# Mutating a nanobody against a Pseudomonadota toxin

The target is a toxin from Pseudomonadota, possibly a single domain of it: MKRIRLTPRALQDLDDIADYSLVAWGERQTAQYLADFEKRFQWLAENALLGRSRDEVAPGYRSIRQGSHLIFYVTEGETVVVIGVPHMSRDIEAYFSE

The starting nanobody, numbered sequentially rather than by an antibody scheme: EVQLVESGGGLVQAGGSLRLSCAASGSISSINLMGWYRQAPGKQRVVVASITSDGETDYSNSVKGRFTISRDNAKNTVYLQMNSLKPEDTAVYYCWLLDEYYKPYWGQGTQVTVSS

Computed backbone of the complex, before any changes:
């Protein structure tokens, strides 16, 4: 079982998702949406190699879909590092160029 | 700006060995992950090996047991020892790194040609 760590950018993405969802759907639905992310992160701890390789974006990047977002991550020894959580409609190259 | 310079490529007969090296320079505070990928003509790039700052390694199945990756953190340099080379190892080899923010950098590549 690998450990999960989130970069500051991934944490900011989750904060932005929470803020948007709270305004749009209220507290109960936002809490459920964030809980689904947590479940997905735990799934990655055991299944990191099942995510889609994204070497075309950068060597070592992988992704998996959660809701309307993509969870981008890398594996680093026994740690899965979540490096971003962009909306699936985003231009991925533009997102990572910042 | 970060720059990566590969060296050590060349022509070698099957069964032979080569050692690639790659030095990273520029404005880098720390490097979380370094590695190598290769691209043969008309093929997609394939990551062949990676190494963490703590020395944990990962290899593709096609090179496991034959290639050894290592790094010198003080010099920001990564090495790839390639033994028991096969013609299918022929490709341009690129080093890459992910910095402390996991931002990617890669070099211009070095040609490795393995003749049978």

All structures and binding effects here are computed rather than measured, so they may be mistaken.

## Y102L

Problem. Y102, in the binder's CDR3 loop, hydrogen bonds to target R5 and E76, lies against T7, V74, E76, V81 and I83, and makes a backbone hydrogen bond to Y61. What does leucine do here?

Solution. The variant is predicted to bind far worse, and no reliable pose emerges. Leucine is hydrophobic, but probably cannot replace a broad ring that covers the target's strand residues while presenting a hydroxyl. The starting design remains the incumbent, the best so far.

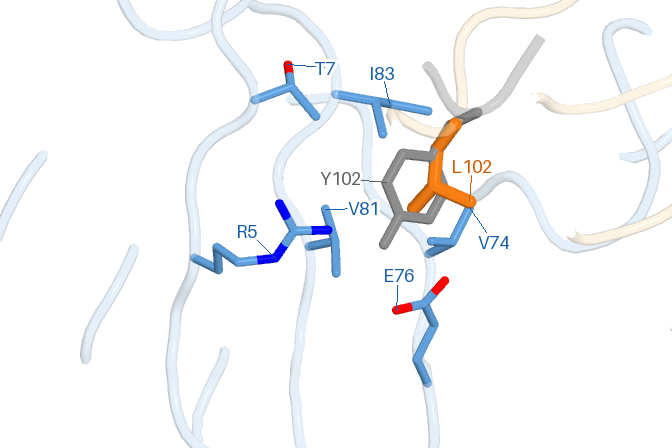
Y102L, with the old side chain gray, the new one orange, and target R5, T7, V74, E76, V81 and I83 blue. In every panel, a dashed line is a polar contact in that particular model; the text follows the consensus of the predictions, so the two can differ.

## N32T

Problem. The binder's N32, in CDR1, only grazes target E76. How does threonine compare?

Solution. Predicted binding is reduced, and the binder's placement becomes uncertain. So faint a contact does not explain the loss; a side chain that branches near the backbone may alter the loop's shape.

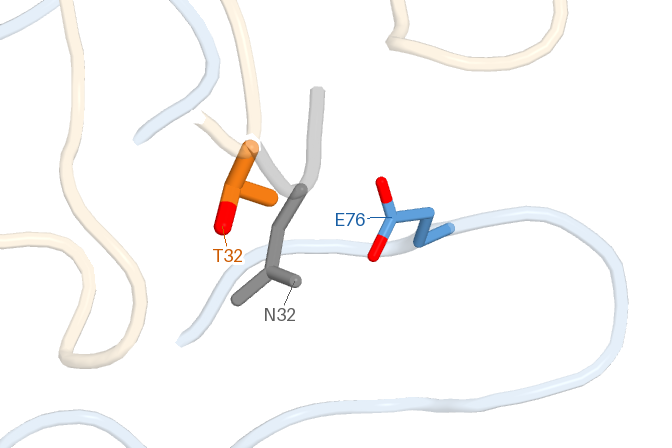
N32T beside target E76.

## Y102S

Problem. Serine replaces binder Y102, which covers target V74, V81 and I83 and hydrogen bonds to R5 and E76. What follows?

Solution. A large predicted loss follows, with no dependable pose. Serine keeps a hydroxyl, but is probably too short to reach the same partners or cover the hydrophobic patch.

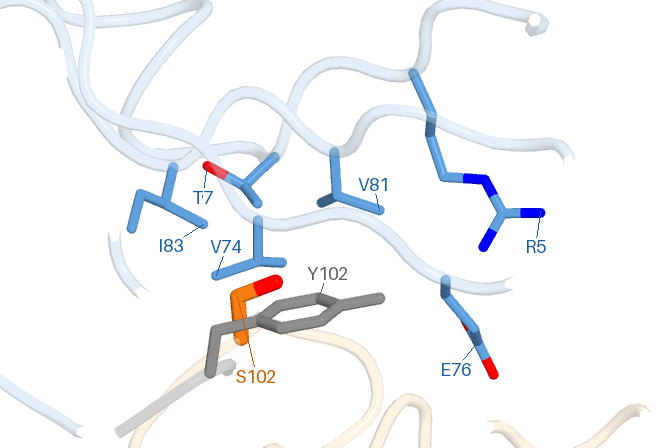
Y102S among target R5, T7, V74, E76, V81 and I83.

## T52F and P104D

Problem. Binder T52, in CDR2, rests against target E76, and binder P104, in CDR3, against target A58. What happens with phenylalanine at 52 and aspartate at 104?

Solution. Predicted binding is sharply reduced, and the complex is not modelled with confidence. The ring may crowd the target, or aspartate may put charge against a nonpolar surface while loosening CDR3. Either mutation could be responsible.

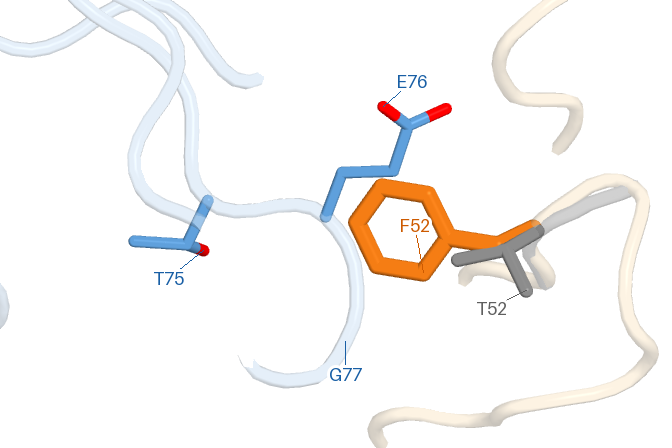
T52F laid onto the earlier pose, near target T75, E76 and G77.

## T52S and W96V

Problem. Binder T52, touching target E76, becomes serine. Binder W96, in CDR3 and touching target P59, becomes valine. How do two smaller side chains fare?

Solution. This variant is predicted to bind better and becomes the incumbent, carrying both mutations forward. The pose shifts: S52 has no lasting target contact, while V96 still meets P59. Binder L33 and L98 now also touch P59, and framework Y37 hydrogen bonds to the backbone of target D55. Binder V47, E56 and L98 lose their contacts with target P59, G77 and Y61, respectively. Removing the bulky tryptophan may let the target's P59 loop settle more snugly, but neither mutation is tested alone.

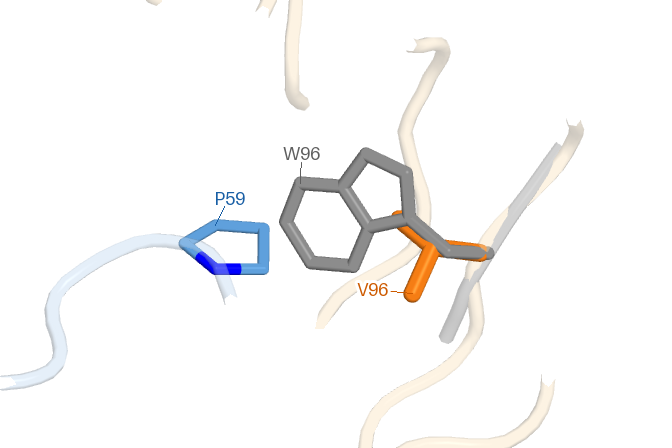
W96V beside target P59, with the earlier binder laid onto the variant's pose.

## Y101P and Y102N

Problem. In the incumbent's CDR3, Y101 lies against target T7 and P8. Binder Y102 covers target V74, V81 and I83, with a hydrogen bond to E76 and a backbone one to Y61. What do proline at 101 and asparagine at 102 do?

Solution. They bring a large predicted loss and leave the pose unresolved. Two aromatic surfaces disappear, and proline restricts the backbone, so both packing and loop shape may suffer.

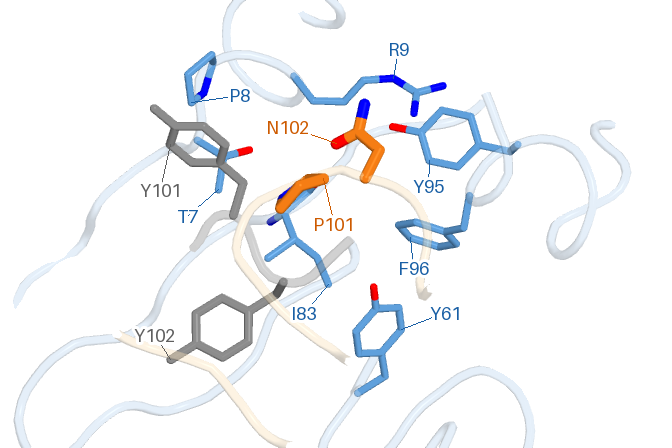
Y101P and Y102N laid onto the earlier pose, near target T7, P8, Y61 and I83.

## P104E

Problem. Binder P104 now touches target A58 and F96. What is the effect of glutamate?

Solution. The variant is predicted to bind much worse and cannot be placed reliably. A carboxylate probably suits these nonpolar neighbors poorly, and CDR3 loses proline's rigidity.

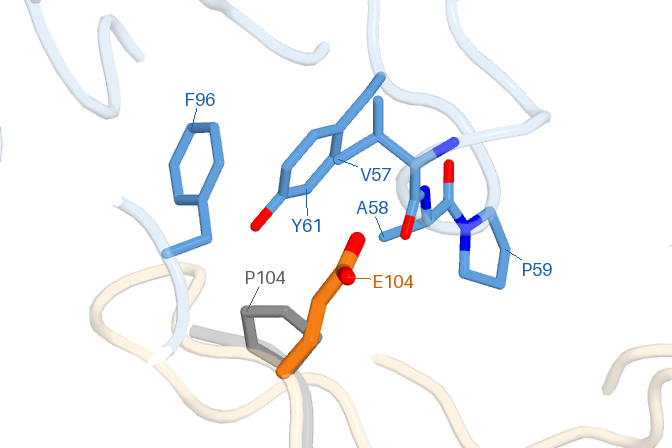
P104E laid onto the earlier pose, near target V57, A58, P59, Y61 and F96.

## P104K

Problem. The same binder proline, against target A58 and F96, becomes lysine. How does a positive charge fare?

Solution. Predicted binding is again greatly reduced, without a trustworthy pose. Since both charges lose, the site likely favors proline's compact nonpolar ring or its constraint on the backbone.

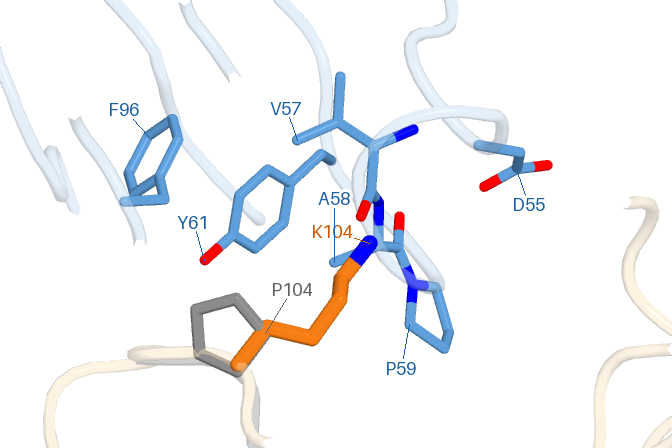
P104K laid onto the earlier pose, near target D55, A58, P59, Y61 and F96.

## L98V and Y102F

Problem. Binder L98, in CDR3, touches target P59 and becomes valine. Binder Y102, which covers the hydrophobic patch and hydrogen bonds to target E76, becomes phenylalanine. What results?

Solution. The predicted loss is large, and no clear pose remains. Phenylalanine lacks the hydroxyl that can bond to E76, and valine may fall short of P59. Both mutations look conservative, and their effects cannot be separated here.

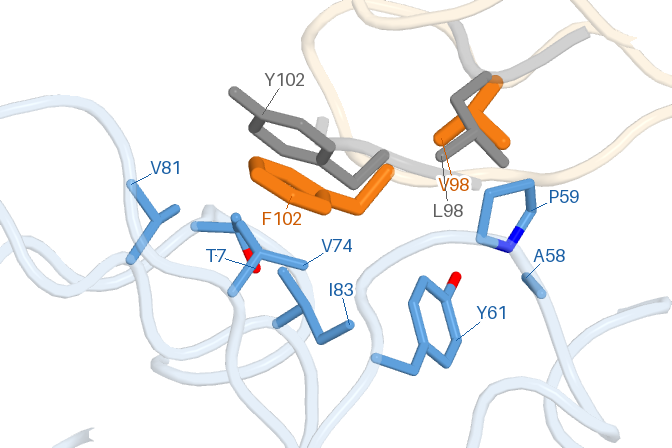
L98V and Y102F laid onto the earlier pose, near target P59, Y61, V74, V81 and I83.

## L33K

Problem. Binder L33, in CDR1, sits against target P59. What does lysine do in its place?

Solution. Predicted binding is improved, and L33K joins T52S and W96V in the incumbent. K33 keeps the P59 contact, binder S50 gains one, and binder P104 leaves target A58. Lysine's long carbon chain can plausibly pack as leucine does while its charged tip stays solvated. The charge may also suit the acidic residues of this target loop, though no salt bridge appears.

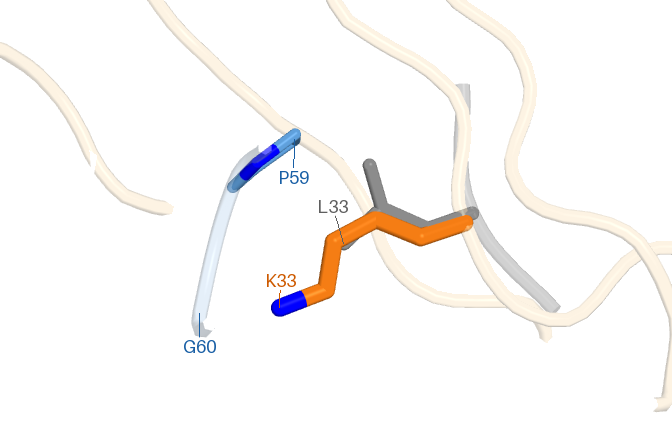
L33K beside target P59 and G60.

## L98F and Y101D

Problem. Phenylalanine replaces binder L98, which meets target P59, and aspartate replaces binder Y101, which meets target T7 and P8. How does the pair compare with the incumbent?

Solution. It is predicted to bind far worse, with its position on the target uncertain. Phenylalanine may overfill the space around P59, while aspartate offers little surface for T7 and P8. Either or both could matter.

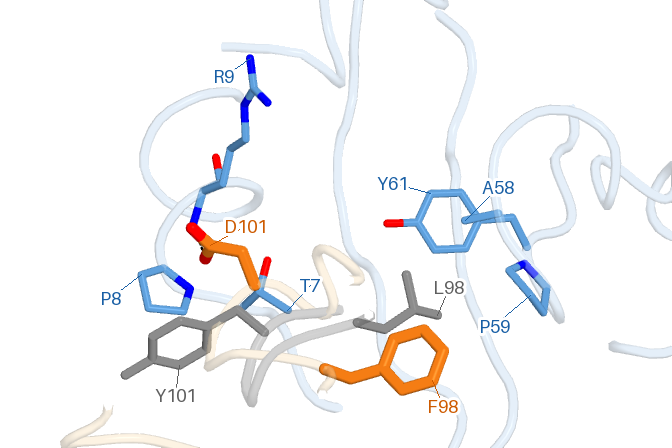
L98F and Y101D near target T7, P8, R9, A58, P59 and Y61.

## K33S

Problem. Binder K33 lies along target P59. What happens when it shortens to serine?

Solution. The result is a predicted loss. S33 makes no stable target contact, and binder D58 now lies near the like-charged target D55. Lost packing and some repulsion are plausible causes.

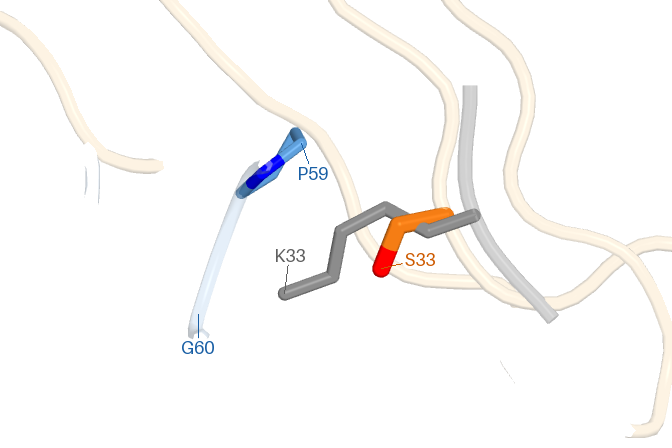
K33S beside target P59 and G60.

## K33N

Problem. Asparagine, neutral and polar, replaces binder K33 against target P59. What is the effect?

Solution. Predicted binding is reduced. Yet N33 touches P59 and hydrogen bonds to its backbone, and binder P104 regains target A58. As with serine, binder D58 approaches target D55, suggesting that an added hydrogen bond need not make up for less favorable electrostatics.

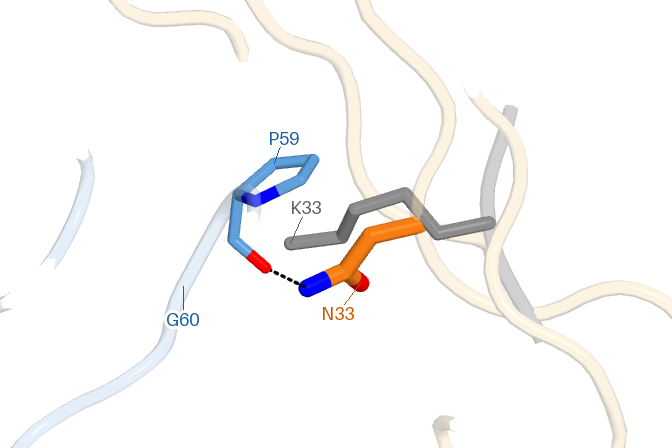
K33N beside target P59 and G60.

## Y101W and K103S

Problem. Binder Y101, against target T7 and P8, becomes tryptophan. Binder K103, also in CDR3, hydrogen bonds to the backbone of target E98 and becomes serine. What follows?

Solution. The variant is predicted to bind much worse. W101 still meets T7 and P8, and binder Y37 gains packing against target D55, but S103 loses the E98 bond and only brushes target Y61. That missing bond is a likely cause, although a cost from tryptophan cannot be excluded.

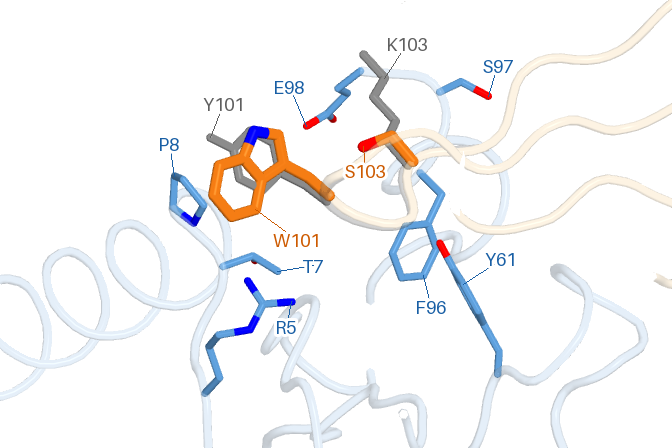
Y101W and K103S near target T7, P8, Y61, F96 and E98.

## K33F

Problem. Aromatic rings often stack on proline. What does phenylalanine do in place of binder K33, which touches target P59?

Solution. It brings a large predicted loss. F33 holds no consistent target contact, though binder P104 regains target A58. The rigid ring probably cannot follow the path of a flexible lysine, and it also removes the charge.

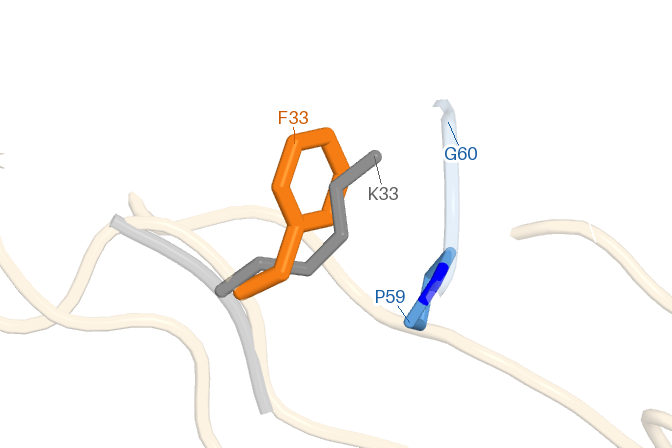
K33F beside target P59 and G60.

## N32D and K103R

Problem. Binder N32, in faint contact with target E76, becomes aspartate. Binder K103, bonded to the backbone of target E98, becomes arginine. How does this variant fare?

Solution. Predicted binding is steeply reduced, and no convincing pose is found. Aspartate may repel E76, and arginine's broad tip may not fit where lysine's does despite sharing its charge. The pair does not reveal which matters more.

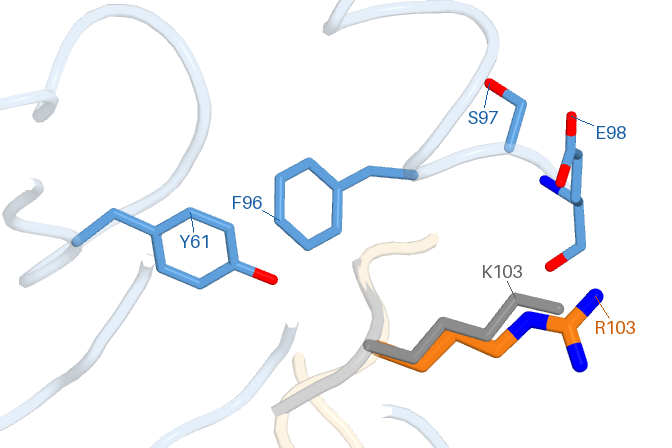
K103R near target Y61, F96, S97 and E98.

## S50L and Y101N

Problem. Binder S50, in CDR2, touches target P59, while binder Y101 touches target T7 and P8. What happens with leucine at 50 and asparagine at 101?

Solution. A large predicted loss results, with no settled placement. Leucine may crowd P59, and asparagine probably cannot reproduce the ring's packing, but neither effect is isolated.

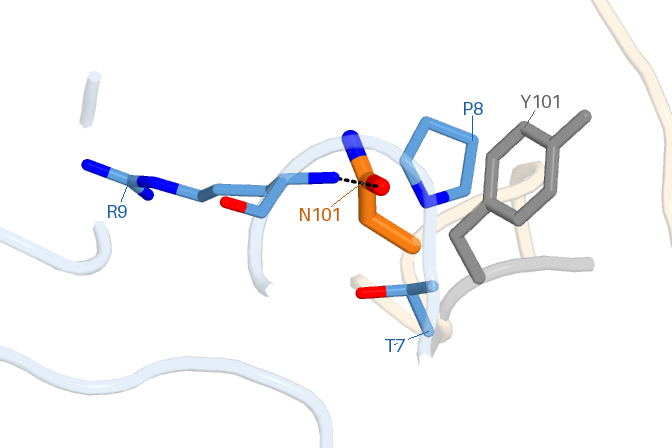
Y101N near target T7, P8 and R9.

## N32M and S50E

Problem. Methionine replaces binder N32, at the edge of target E76, and glutamate replaces binder S50, against target P59. What is the outcome?

Solution. The variant is predicted to bind worse. M32 still scarcely reaches E76, and binder P104 regains target A58. E50 keeps the P59 contact but brings negative charge close to target D55, so repulsion is a plausible cause, though methionine may contribute.

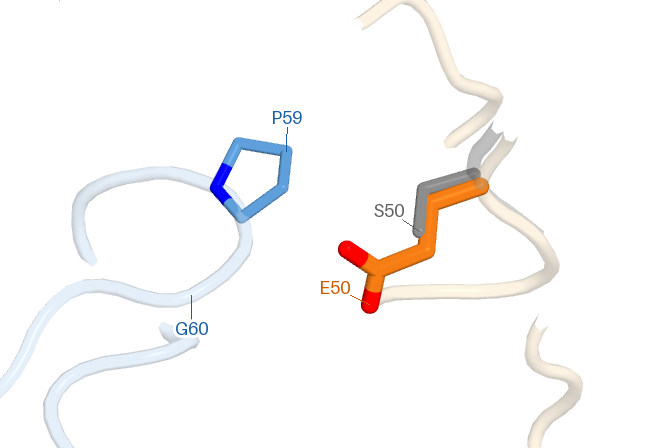
S50E beside target P59 and G60.

## Y102D

Problem. Binder Y102 covers target V74, E76, V81 and I83, with a hydrogen bond to E76 and a backbone one to Y61. What does aspartate do here?

Solution. Predicted binding is greatly reduced, and the complex has no reliable arrangement. Aspartate probably leaves the hydrophobic patch uncovered while placing a like charge near E76.

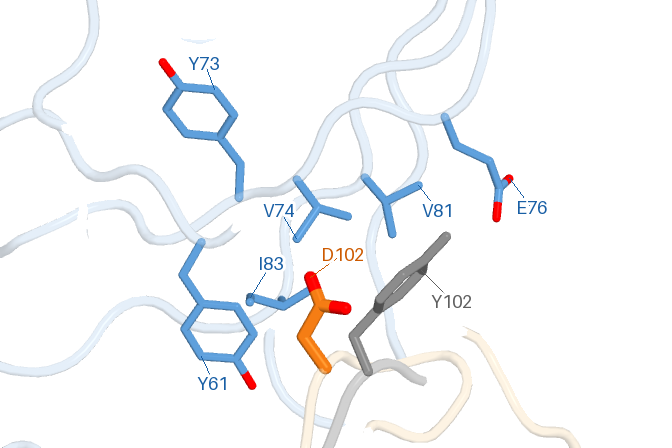
Y102D laid onto the earlier pose, near target Y61, V74, E76, V81 and I83.

## The final design and what the target wants

The best design overall carries L33K, T52S and W96V. It is predicted to bind far better than the start, and its interface is modelled with confidence.

Its sequence: EVQLVESGGGLVQAGGSLRLSCAASGSISSINKMGWYRQAPGKQRVVVASISSDGETDYSNSVKGRFTISRDNAKNTVYLQMNSLKPEDTAVYYCVLLDEYYKPYWGQGTQVTVSS

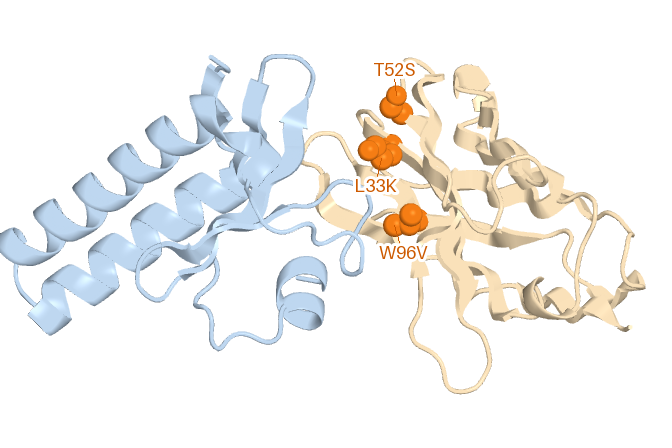
The final complex, with the target pale blue, the binder pale orange, and side chains that differ from the start as orange spheres.

The predictions favor tyrosine at binder position 102, where one residue covers the hydrophobic strand patch of target V74, V81 and I83 and hydrogen bonds to E76. Leucine, serine and aspartate each bring a large predicted loss, as does either charge in place of binder P104, which rests on target F96. The predictions also favor keeping binder Y101 against target T7 and P8, and binder K103 bonded to the backbone of target E98, although that evidence comes only from paired mutations.

The other focus is target P59, surrounded by binder K33, Y37, S50, V96 and L98, with Y37 also bonding to the backbone of target D55. Here the predictions favor a long, flexible, positive side chain at binder position 33. Paired mutations further point to valine at 96 together with serine at 52, and to keeping S50 and L98.

The changes to avoid, as modelled, are removing the CDR3 tyrosines, adding bulk around target P59, and placing acidic side chains near target D55 or E76. Binder N32 is also best retained despite its faint contact, since every variant that replaces it is predicted to bind worse.